Client: The target is a fibronectin type III domain-containing protein from the Terrabacteria group, possibly a single domain of it. The binder is a 71-residue minibinder. What does the site look like?
Target sequence: MTCRTTSSKRLKKLYSKNRAKLQADSKTESSRKLLPEAPQNLSFTATTDSVTVDWTAVDGATSYKVYRGADKVFYKEVTDPTCVLTDIAPDTPLTVNVTAVNEAGESPMSEIVTHTTAE
Starting binder sequence: SKKERLYRRLLKIYEIEMDIIYLIISSKSSFSEEIENAIEDFLSYDNYTLDELKKAHKQFIKIMELIAAAA

Computed backbone of the complex, before any changes:
Amino acid sequence: MTCRTTSSKRLKKLYSKNRAKLQADSKTESSRKLLPEAPQNLSFTATTDSVTVDWTAVDGATSYKVYRGADKVFYKEVTDPTCVLTDIAPDTPLTVNVTAVNEAGESPMSEIVTHTTAE
Amino acid sequence: SKKERLYRRLLKIYEIEMDIIYLIISSKSSFSEEIENAIEDFLSYDNYTLDELKKAHKQFIKIMELIAAAA
Repeated sequence: MTCRTTSSKRLKKLYSKNRAKLQADSKTESSRKLLPEAPQNLSFTATTDSVTVDWTAVDGATSYKVYRGADKVFYKEVTDPTCVLTDIAPDTPLTVNVTAVNEAGESPMSEIVTHTTAE
Repeated sequence: SKKERLYRRLLKIYEIEMDIIYLIISSKSSFSEEIENAIEDFLSYDNYTLDELKKAHKQFIKIMELIAAAA
């Protein structure tokens, strides 16, 4: 049997598939369809050669991206609201930026200036 | 929040526009390739994000313009 699919039939099938997917997705929290808020309450602790940055977990974030230095070079993507940055000289400032990520994308950056301890 | 309210509004608009598109699809057995592709794009979003819903509304307007030009 030759199945001849007209434009109308094909588009109706696509409509039905899309309608079902939309209804399934609408049962999830609507906040997942918006960009995440930038991380808040950044703080740090330090050793002579590392810093640990902490922030408040962002609702709906699937991960966080951490950027190192004044040039904001991508360093690491983590799932917990904390990151250790290593290989820093003693008594040295380091700028750190953090974003939250969800299915919709990446938040604005939040910045903290950290400082390792002296030897 | 204002963003959550905007999102729900755009989602409601998309649902209404889908119903209108279904009526259009049902009105004829075939459409020009340009109209067919535009409708297909309107029905093919992955995650229904705020940005996708904004694009969907622009796409709906494009479909309406194409149909009007063909009349």

Consultant: The site is mostly the target's N-terminal segment: a short strand, a helix running roughly from Ser8 to Leu22, and the loop after it. It mixes positive charge (Arg10, Lys12, Arg19, Lys33) with nonpolar patches (Leu11, Leu14, Leu22, Leu34). The binder covers it with helix 1, helix 2 and nearby loops. Every structure and every outcome discussed here is a computer prediction, not a measurement.

Client: Characterise the effect on binding of three swaps in the binder: glutamate 4 to arginine, glutamate 36 to leucine and glutamate 40 to aspartate.

Consultant: Binding is predicted to suffer badly, so the parent sequence stays. In it, Glu4 on helix 1 touches target Leu34. On helix 2, Glu36 and Glu40 both form salt bridges with target Arg10. The model finds no dependable placement for the variant, and with three swaps together, none can be singled out.

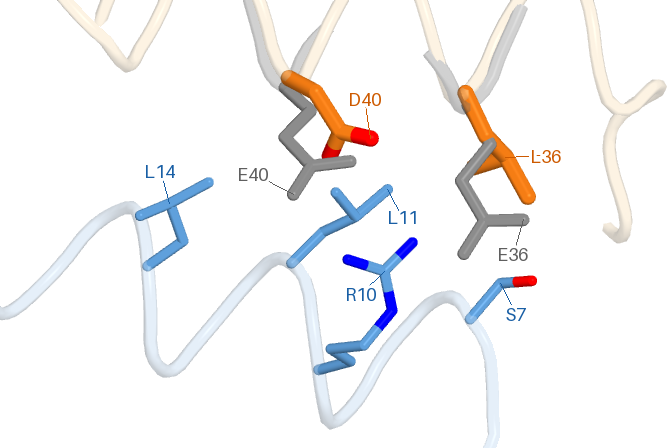
Glutamate 36 to leucine and glutamate 40 to aspartate, laid onto the earlier pose near target Ser7, Arg10, Leu11 and Leu14, with old side chains gray, new ones orange and target residues blue. Each close-up shows one of several predicted models, with close polar atoms joined by dashes; the description keeps to bonds found in a majority of the models.

Client: Tell me what tyrosine 22 to leucine, with glutamate 36 to tyrosine, does to affinity for the target.

Consultant: It leaves predicted affinity about unchanged, and the parent sequence stays. On helix 1, Leu22 keeps the contact with target Tyr15 but loses Lys12. On helix 2, Tyr36 gives up the salt bridge to target Arg10, yet hydrogen-bonds to that residue and gains Thr5, Thr6 and Leu11. Perhaps these gains offset the lost charge pairing.

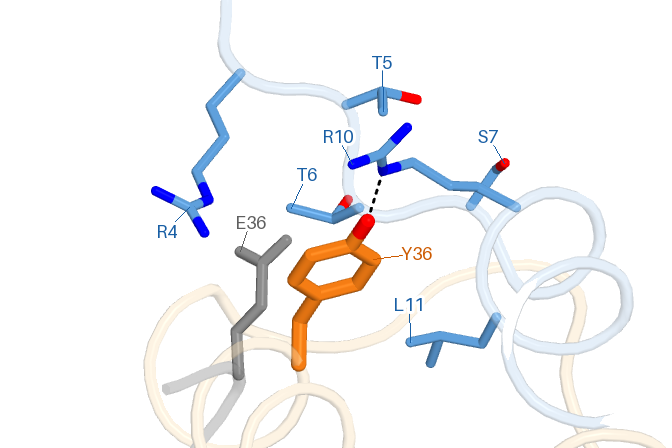
Glutamate 36 to tyrosine, with target Arg4, Thr5, Thr6, Ser7, Arg10 and Leu11.

Client: Is the interaction with the target likely to be reinforced by isoleucine 39 to leucine and tyrosine 48 to glutamate?

Consultant: No, it is likely to be heavily undermined, by prediction. The parent sequence stays. Ile39 on helix 2 rests on target Leu11. Tyr48, in a loop, hydrogen-bonds to target Asn18 and covers Lys21, Leu22 and Asp25. The variant has no reliable modelled pose. One plausible cost is Glu48's negative charge near target Asp25, though the swaps were not separated.

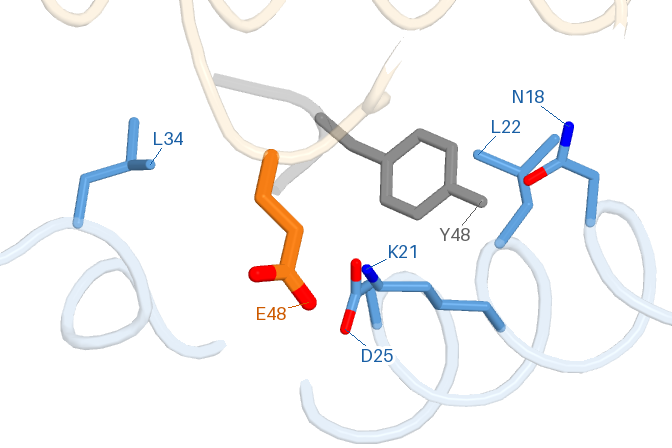
Tyrosine 48 to glutamate, with target Asn18, Lys21, Leu22, Asp25 and Leu34.

Client: Might the variant with lysine 3 to alanine and glutamate 15 to tyrosine be expected to bind the target more poorly?

Consultant: No; it is predicted to bind better, and both swaps join the parent sequence. Both sit on helix 1. Lys3 only grazes target Leu34, while Ala3 meets Glu103. Glu15 has just a backbone hydrogen bond to target Arg19; Tyr15 instead lays its side chain against Leu22. An aromatic ring probably suits that nonpolar neighbour better than an acid does.

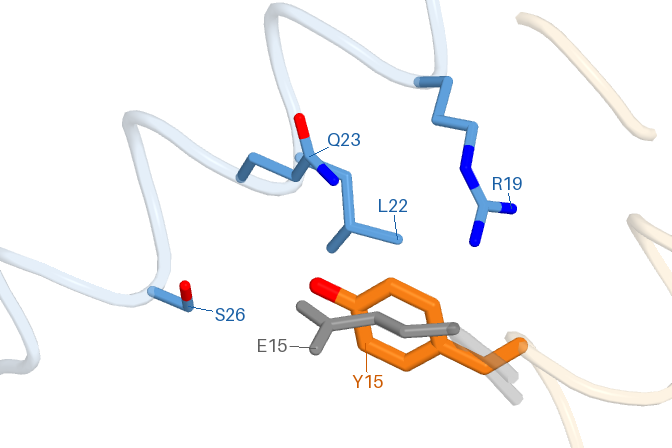
Glutamate 15 to tyrosine, with target Arg19, Leu22, Gln23 and Ser26.

Client: On that new parent sequence, characterise the effect of methionine 18 to phenylalanine and serine 29 to tyrosine.

Consultant: Binding is predicted to suffer, and neither swap is kept. Phe18 on helix 1 holds Met18's contacts with target Tyr15, Asn18 and Arg19, and adds Leu22. In the loop, Tyr29 loses the backbone pairing with target Ser8. Elsewhere, binder Tyr14 loses its hydrogen bond to Asn18 and Glu36 its salt bridge to Arg10. Possibly the bulkier side chains disturb their surroundings.

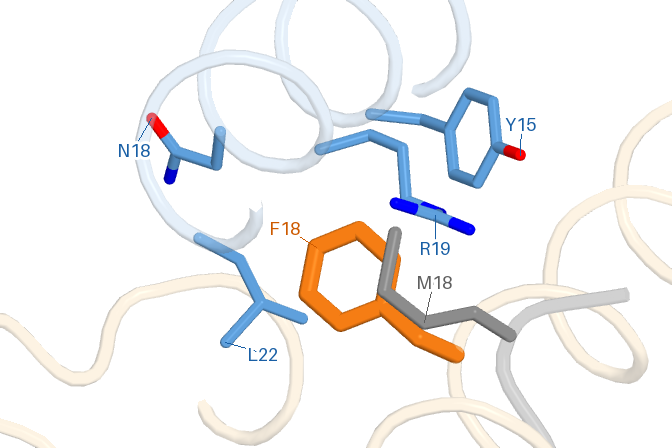
Methionine 18 to phenylalanine, with target Tyr15, Asn18, Arg19 and Leu22.

Client: Tell me what lysine 2 to histidine, tyrosine 45 to asparagine and aspartate 51 to arginine do to affinity.

Consultant: They lower it greatly, by prediction, and the parent sequence stays. Lys2 has no steady target contact. Tyr45, in a loop, makes a backbone hydrogen bond to target Lys21. Asp51 on helix 3 lies near Glu37, a like charge, so arginine there might look helpful. The variant's pose cannot be trusted, and the contacts do not explain the fall.

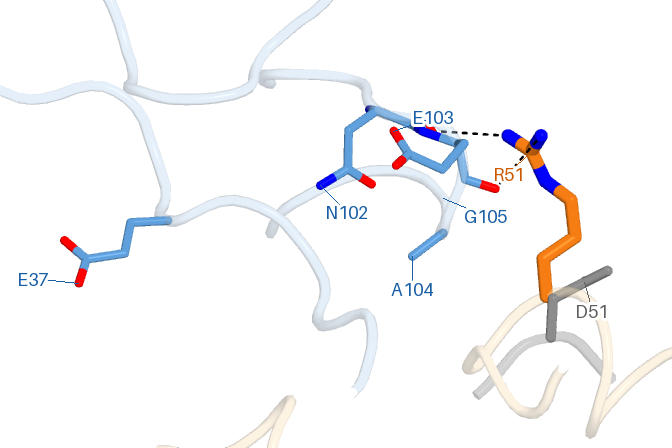
Aspartate 51 to arginine, with target Glu37, Asn102, Glu103, Ala104 and Gly105.

Client: Is the interaction likely to be reinforced by aspartate 19 to asparagine, serine 44 to threonine and tyrosine 48 to valine?

Consultant: Yes, likely reinforced, according to the model, and all three swaps carry forward. The binder shifts on the target. On helix 1, Asn19 trades a salt bridge with target Arg19 for hydrogen bonds to the backbone of Lys33 and Leu35, plus contact with Leu34 and Leu35. Thr44 merely grazes Leu14. Val48 loses the bonds to Asn18 and just brushes Leu22 and Asp25. Binder Tyr15 now reaches Ser30, Lys33 and Leu34, which may outweigh those losses.

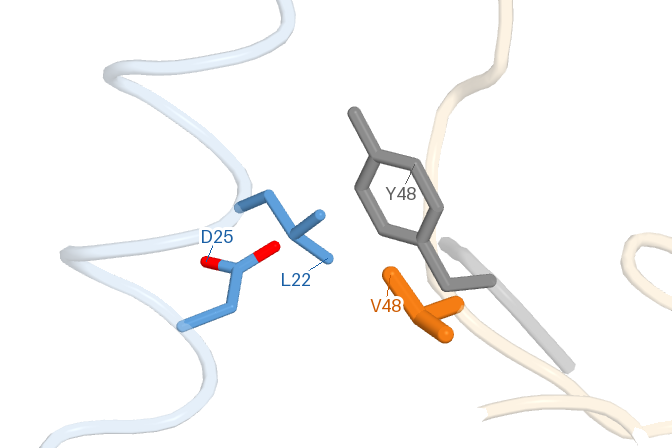
Tyrosine 48 to valine, with the old binder laid onto the new pose beside target Leu22 and Asp25.

Client: Might lysine 28 to threonine with glutamate 36 to alanine be expected to bind more poorly?

Consultant: No; better binding is predicted, and both swaps carry forward. Thr28, in a loop, keeps the backbone hydrogen bond to target Ser8. On helix 2, Ala36 gives up Ser7 and the salt bridge to Arg10, and rests on Thr6. The lost salt bridge therefore seems dispensable in this setting, though the contacts do not fully explain the gain.

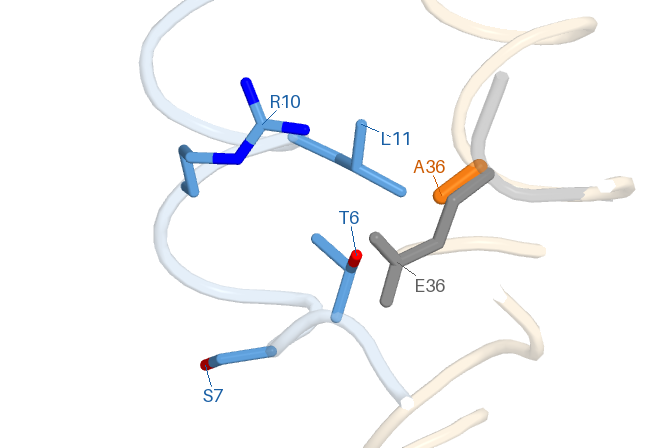
Glutamate 36 to alanine, with target Thr6, Ser7, Arg10 and Leu11.

Client: Characterise the effect of tyrosine 14 to histidine and glutamate 40 to leucine on this parent sequence.

Consultant: Binding is predicted to suffer severely, so the parent sequence stays. His14 on helix 1 still touches target Leu22 but loses the hydrogen bond to Asn18. Leu40 on helix 2 still touches Leu14 but, being uncharged, cannot pair with Arg10. Either loss could contribute.

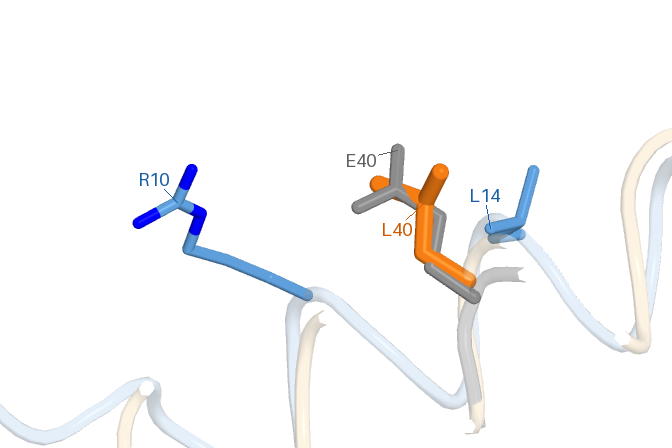
Glutamate 40 to leucine, with target Arg10 and Leu14.

Client: Tell me what leucine 11 to isoleucine and leucine 43 to lysine do to affinity.

Consultant: They lower it sharply, by prediction; neither is kept. Leu11 on helix 1 touches target Thr28, and Leu43 on helix 2 lies against Leu14 and Tyr15. The variant has no well-defined predicted pose. A charged lysine is probably a poor match for Leu43's largely nonpolar surroundings.

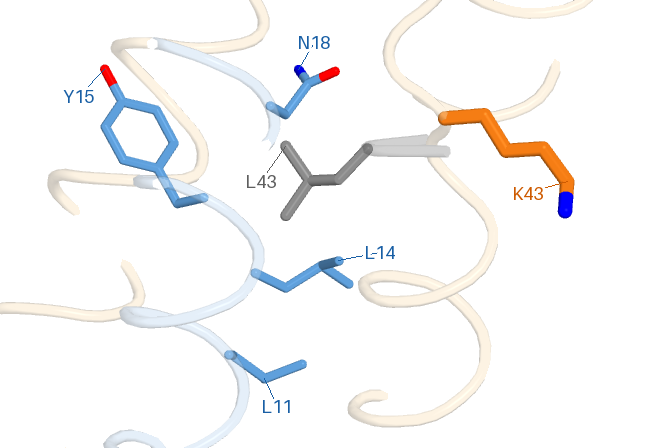
Leucine 43 to lysine, laid onto the earlier pose near target Leu11, Leu14, Tyr15 and Asn18.

Client: Is the interaction likely to be reinforced by glutamate 33 to phenylalanine and leucine 43 to glutamate?

Consultant: No, likely strongly undermined, on the model's evidence, and the parent sequence stays. Glu33, at helix 2, pairs backbone to backbone with target Arg4 and touches it. Leu43 has the same role as before. The model again cannot place the variant firmly. Negative charge may suit position 43 no better than positive, but Phe33 could share the blame.

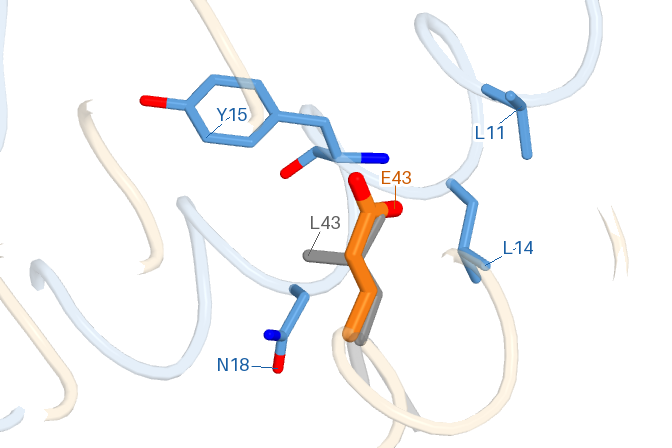
Leucine 43 to glutamate, with target Leu11, Leu14, Tyr15 and Asn18.

Client: Might tyrosine 15 to phenylalanine with serine 26 to alanine be expected to bind more poorly?

Consultant: Yes, much poorer binding is predicted, and the parent sequence stays. Both are on helix 1. Phe15 keeps target Ser30, Lys33 and Leu34 and gains Leu22, but loses Glu29 and the hydrogen bonds to Thr28 and the Ser30 backbone. Ala26 keeps Ser26's contact with Pro108. The missing hydroxyl at position 15 is the likelier cause.

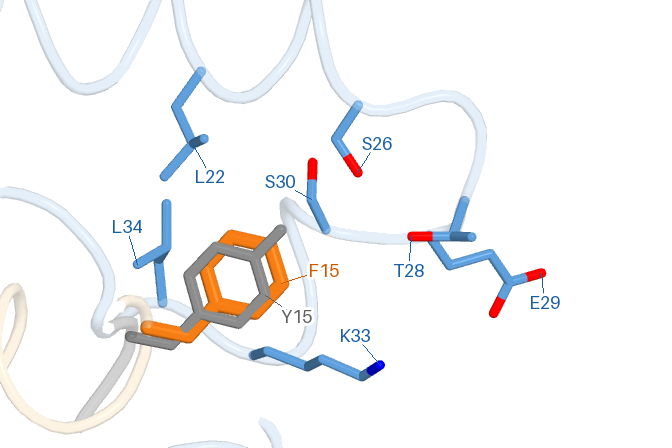
Tyrosine 15 to phenylalanine, with target Leu22, Ser26, Thr28, Glu29, Ser30, Lys33 and Leu34.

Client: Characterise the effect of arginine 8 to aspartate, leucine 11 to arginine and glutamate 40 to aspartate.

Consultant: Binding is predicted to suffer, and none of the three is kept. Position 8 on helix 1 has no steady target contact before or after. Arg11 gives up Thr28 and only skims Ser26 and Glu29. Asp40 preserves both the salt bridge to Arg10 and the contact with Leu14. The lost contact at position 11 may matter, but the swaps came together.

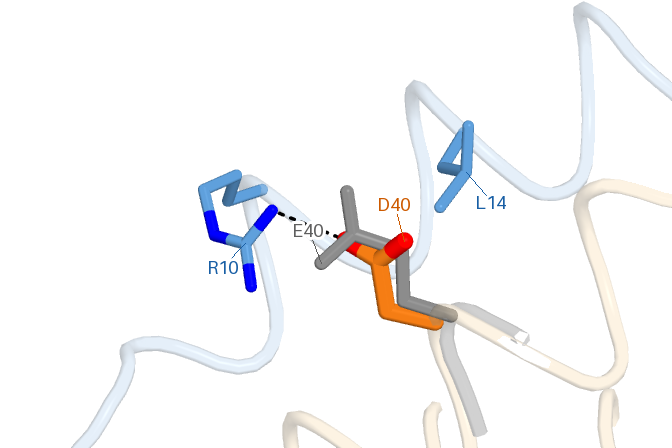
Glutamate 40 to aspartate, with target Arg10 and Leu14.

Client: Tell me what leucine 11 to arginine, now with leucine 43 to glutamine, does to affinity.

Consultant: It lowers it greatly, by prediction, and the parent sequence stays. Arg11 hydrogen-bonds to the backbone of target Asp25 but loses Thr28. Gln43 keeps Leu14 and Tyr15 and even adds hydrogen bonds, including one to the backbone of Leu11. More bonds do not mean a better prediction here; perhaps a polar side chain pays too much to sit in this nonpolar spot.

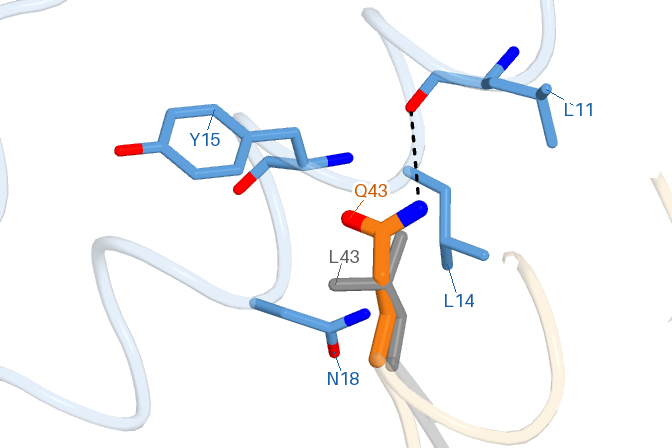
Leucine 43 to glutamine, with target Leu11, Leu14, Tyr15 and Asn18.

Client: Is the interaction likely to be reinforced by tyrosine 7 to arginine, tyrosine 14 to leucine and tyrosine 22 to arginine?

Consultant: No, likely badly undermined, in the model's view; the parent sequence stays. All three are on helix 1. Tyr7 barely meets target Lys27. Tyr14 bonds to Asn18 and covers Leu22. Since the binder shifted, Tyr22 touches Tyr15, Glu37 and Pro108 and hydrogen-bonds to the backbone of Ala38. The variant's placement is unreliable. Two added positive charges may fit poorly on a surface already rich in them.

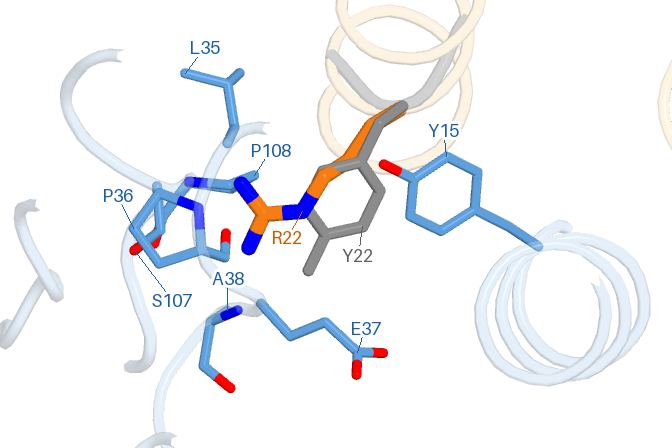
Tyrosine 22 to arginine, laid onto the earlier pose near target Tyr15, Leu35, Pro36, Glu37, Ala38, Ser107 and Pro108.

Client: Might tyrosine 22 to valine with threonine 28 to histidine be expected to bind more poorly?

Consultant: Yes, far poorer binding is predicted, and neither swap is kept. Val22 still touches target Tyr15 and Pro108 and gains Leu35, but loses Glu37 and the bond to Ala38's backbone. His28 keeps the backbone hydrogen bond to Ser8. Valine is smaller and its side chain cannot hydrogen-bond, a likely part of the cost.

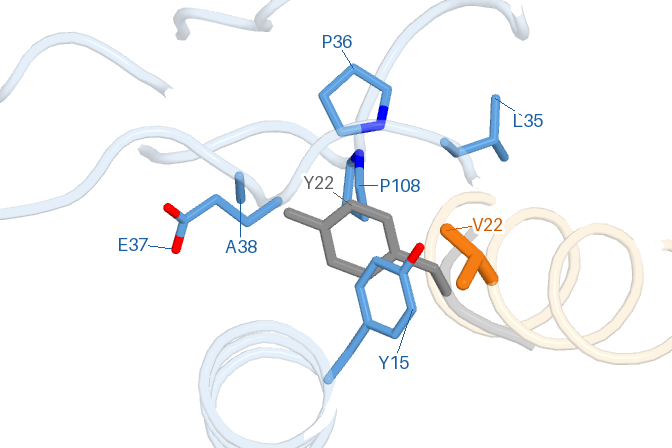
Tyrosine 22 to valine, with target Tyr15, Leu35, Pro36, Glu37, Ala38 and Pro108.

Client: Characterise the effect of leucine 11 to phenylalanine and tyrosine 45 to phenylalanine.

Consultant: Binding is predicted to suffer heavily, and the parent sequence stays. Leu11 touches target Thr28. Tyr45, in its loop, lies against Asn18, Lys21 and Leu22 and has a backbone hydrogen bond to Lys21. No trustworthy pose emerges, and the known contacts do not show why such similar side chains fail.

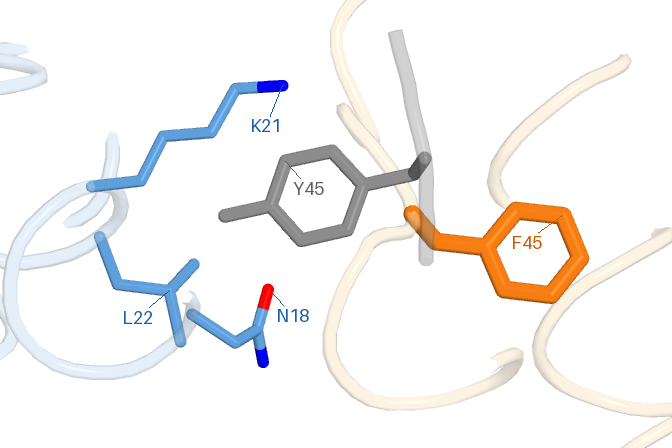
Tyrosine 45 to phenylalanine, laid onto the earlier pose near target Asn18, Lys21 and Leu22.

Client: Which design comes out best overall?

Consultant: The one carrying alanine 3, tyrosine 15, asparagine 19, threonine 28, alanine 36, threonine 44 and valine 48. It is predicted to bind far better than the start, with a confident modelled interface.
Best binder sequence: SKAERLYRRLLKIYYIEMNIIYLIISSTSSFSEEIANAIEDFLTYDNVTLDELKKAHKQFIKIMELIAAAA

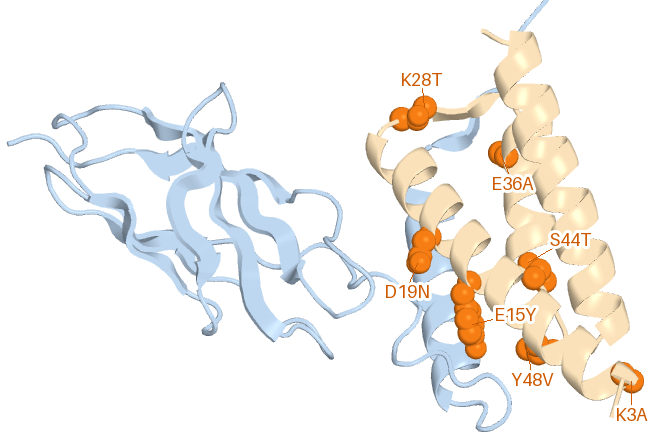
The whole complex, with the target pale blue, the binder pale orange and the side chains that differ from the start shown as orange spheres.

Client: So what does this target want from a binder?

Consultant: The predictions favor a helix 1 rich in tyrosine. Position 15 wants an aromatic ring with its hydroxyl, facing Thr28 to Leu34 of the target. Tyr22 suits the Glu37, Ala38 and Pro108 region; leucine was tolerated there only before the binder shifted. Tyr14 looks worth keeping for Asn18 and Leu22, and Asn19 for the backbone of Lys33 and Leu35.

On helix 2, position 43 favors leucine against Leu14 and Tyr15: lysine, glutamate and glutamine all appear in much weaker designs, though never alone. Glu40 is the acid to keep for Arg10, whereas position 36 does well with small alanine.

Leu11, Met18 and Tyr45 are also best left alone, since every design that changes them is predicted to be worse, though always with other swaps present. At position 48, avoid glutamate; valine belongs to an improved set. Above all, avoid putting charge into the nonpolar contacts, and do not judge a swap by its hydrogen bonds alone.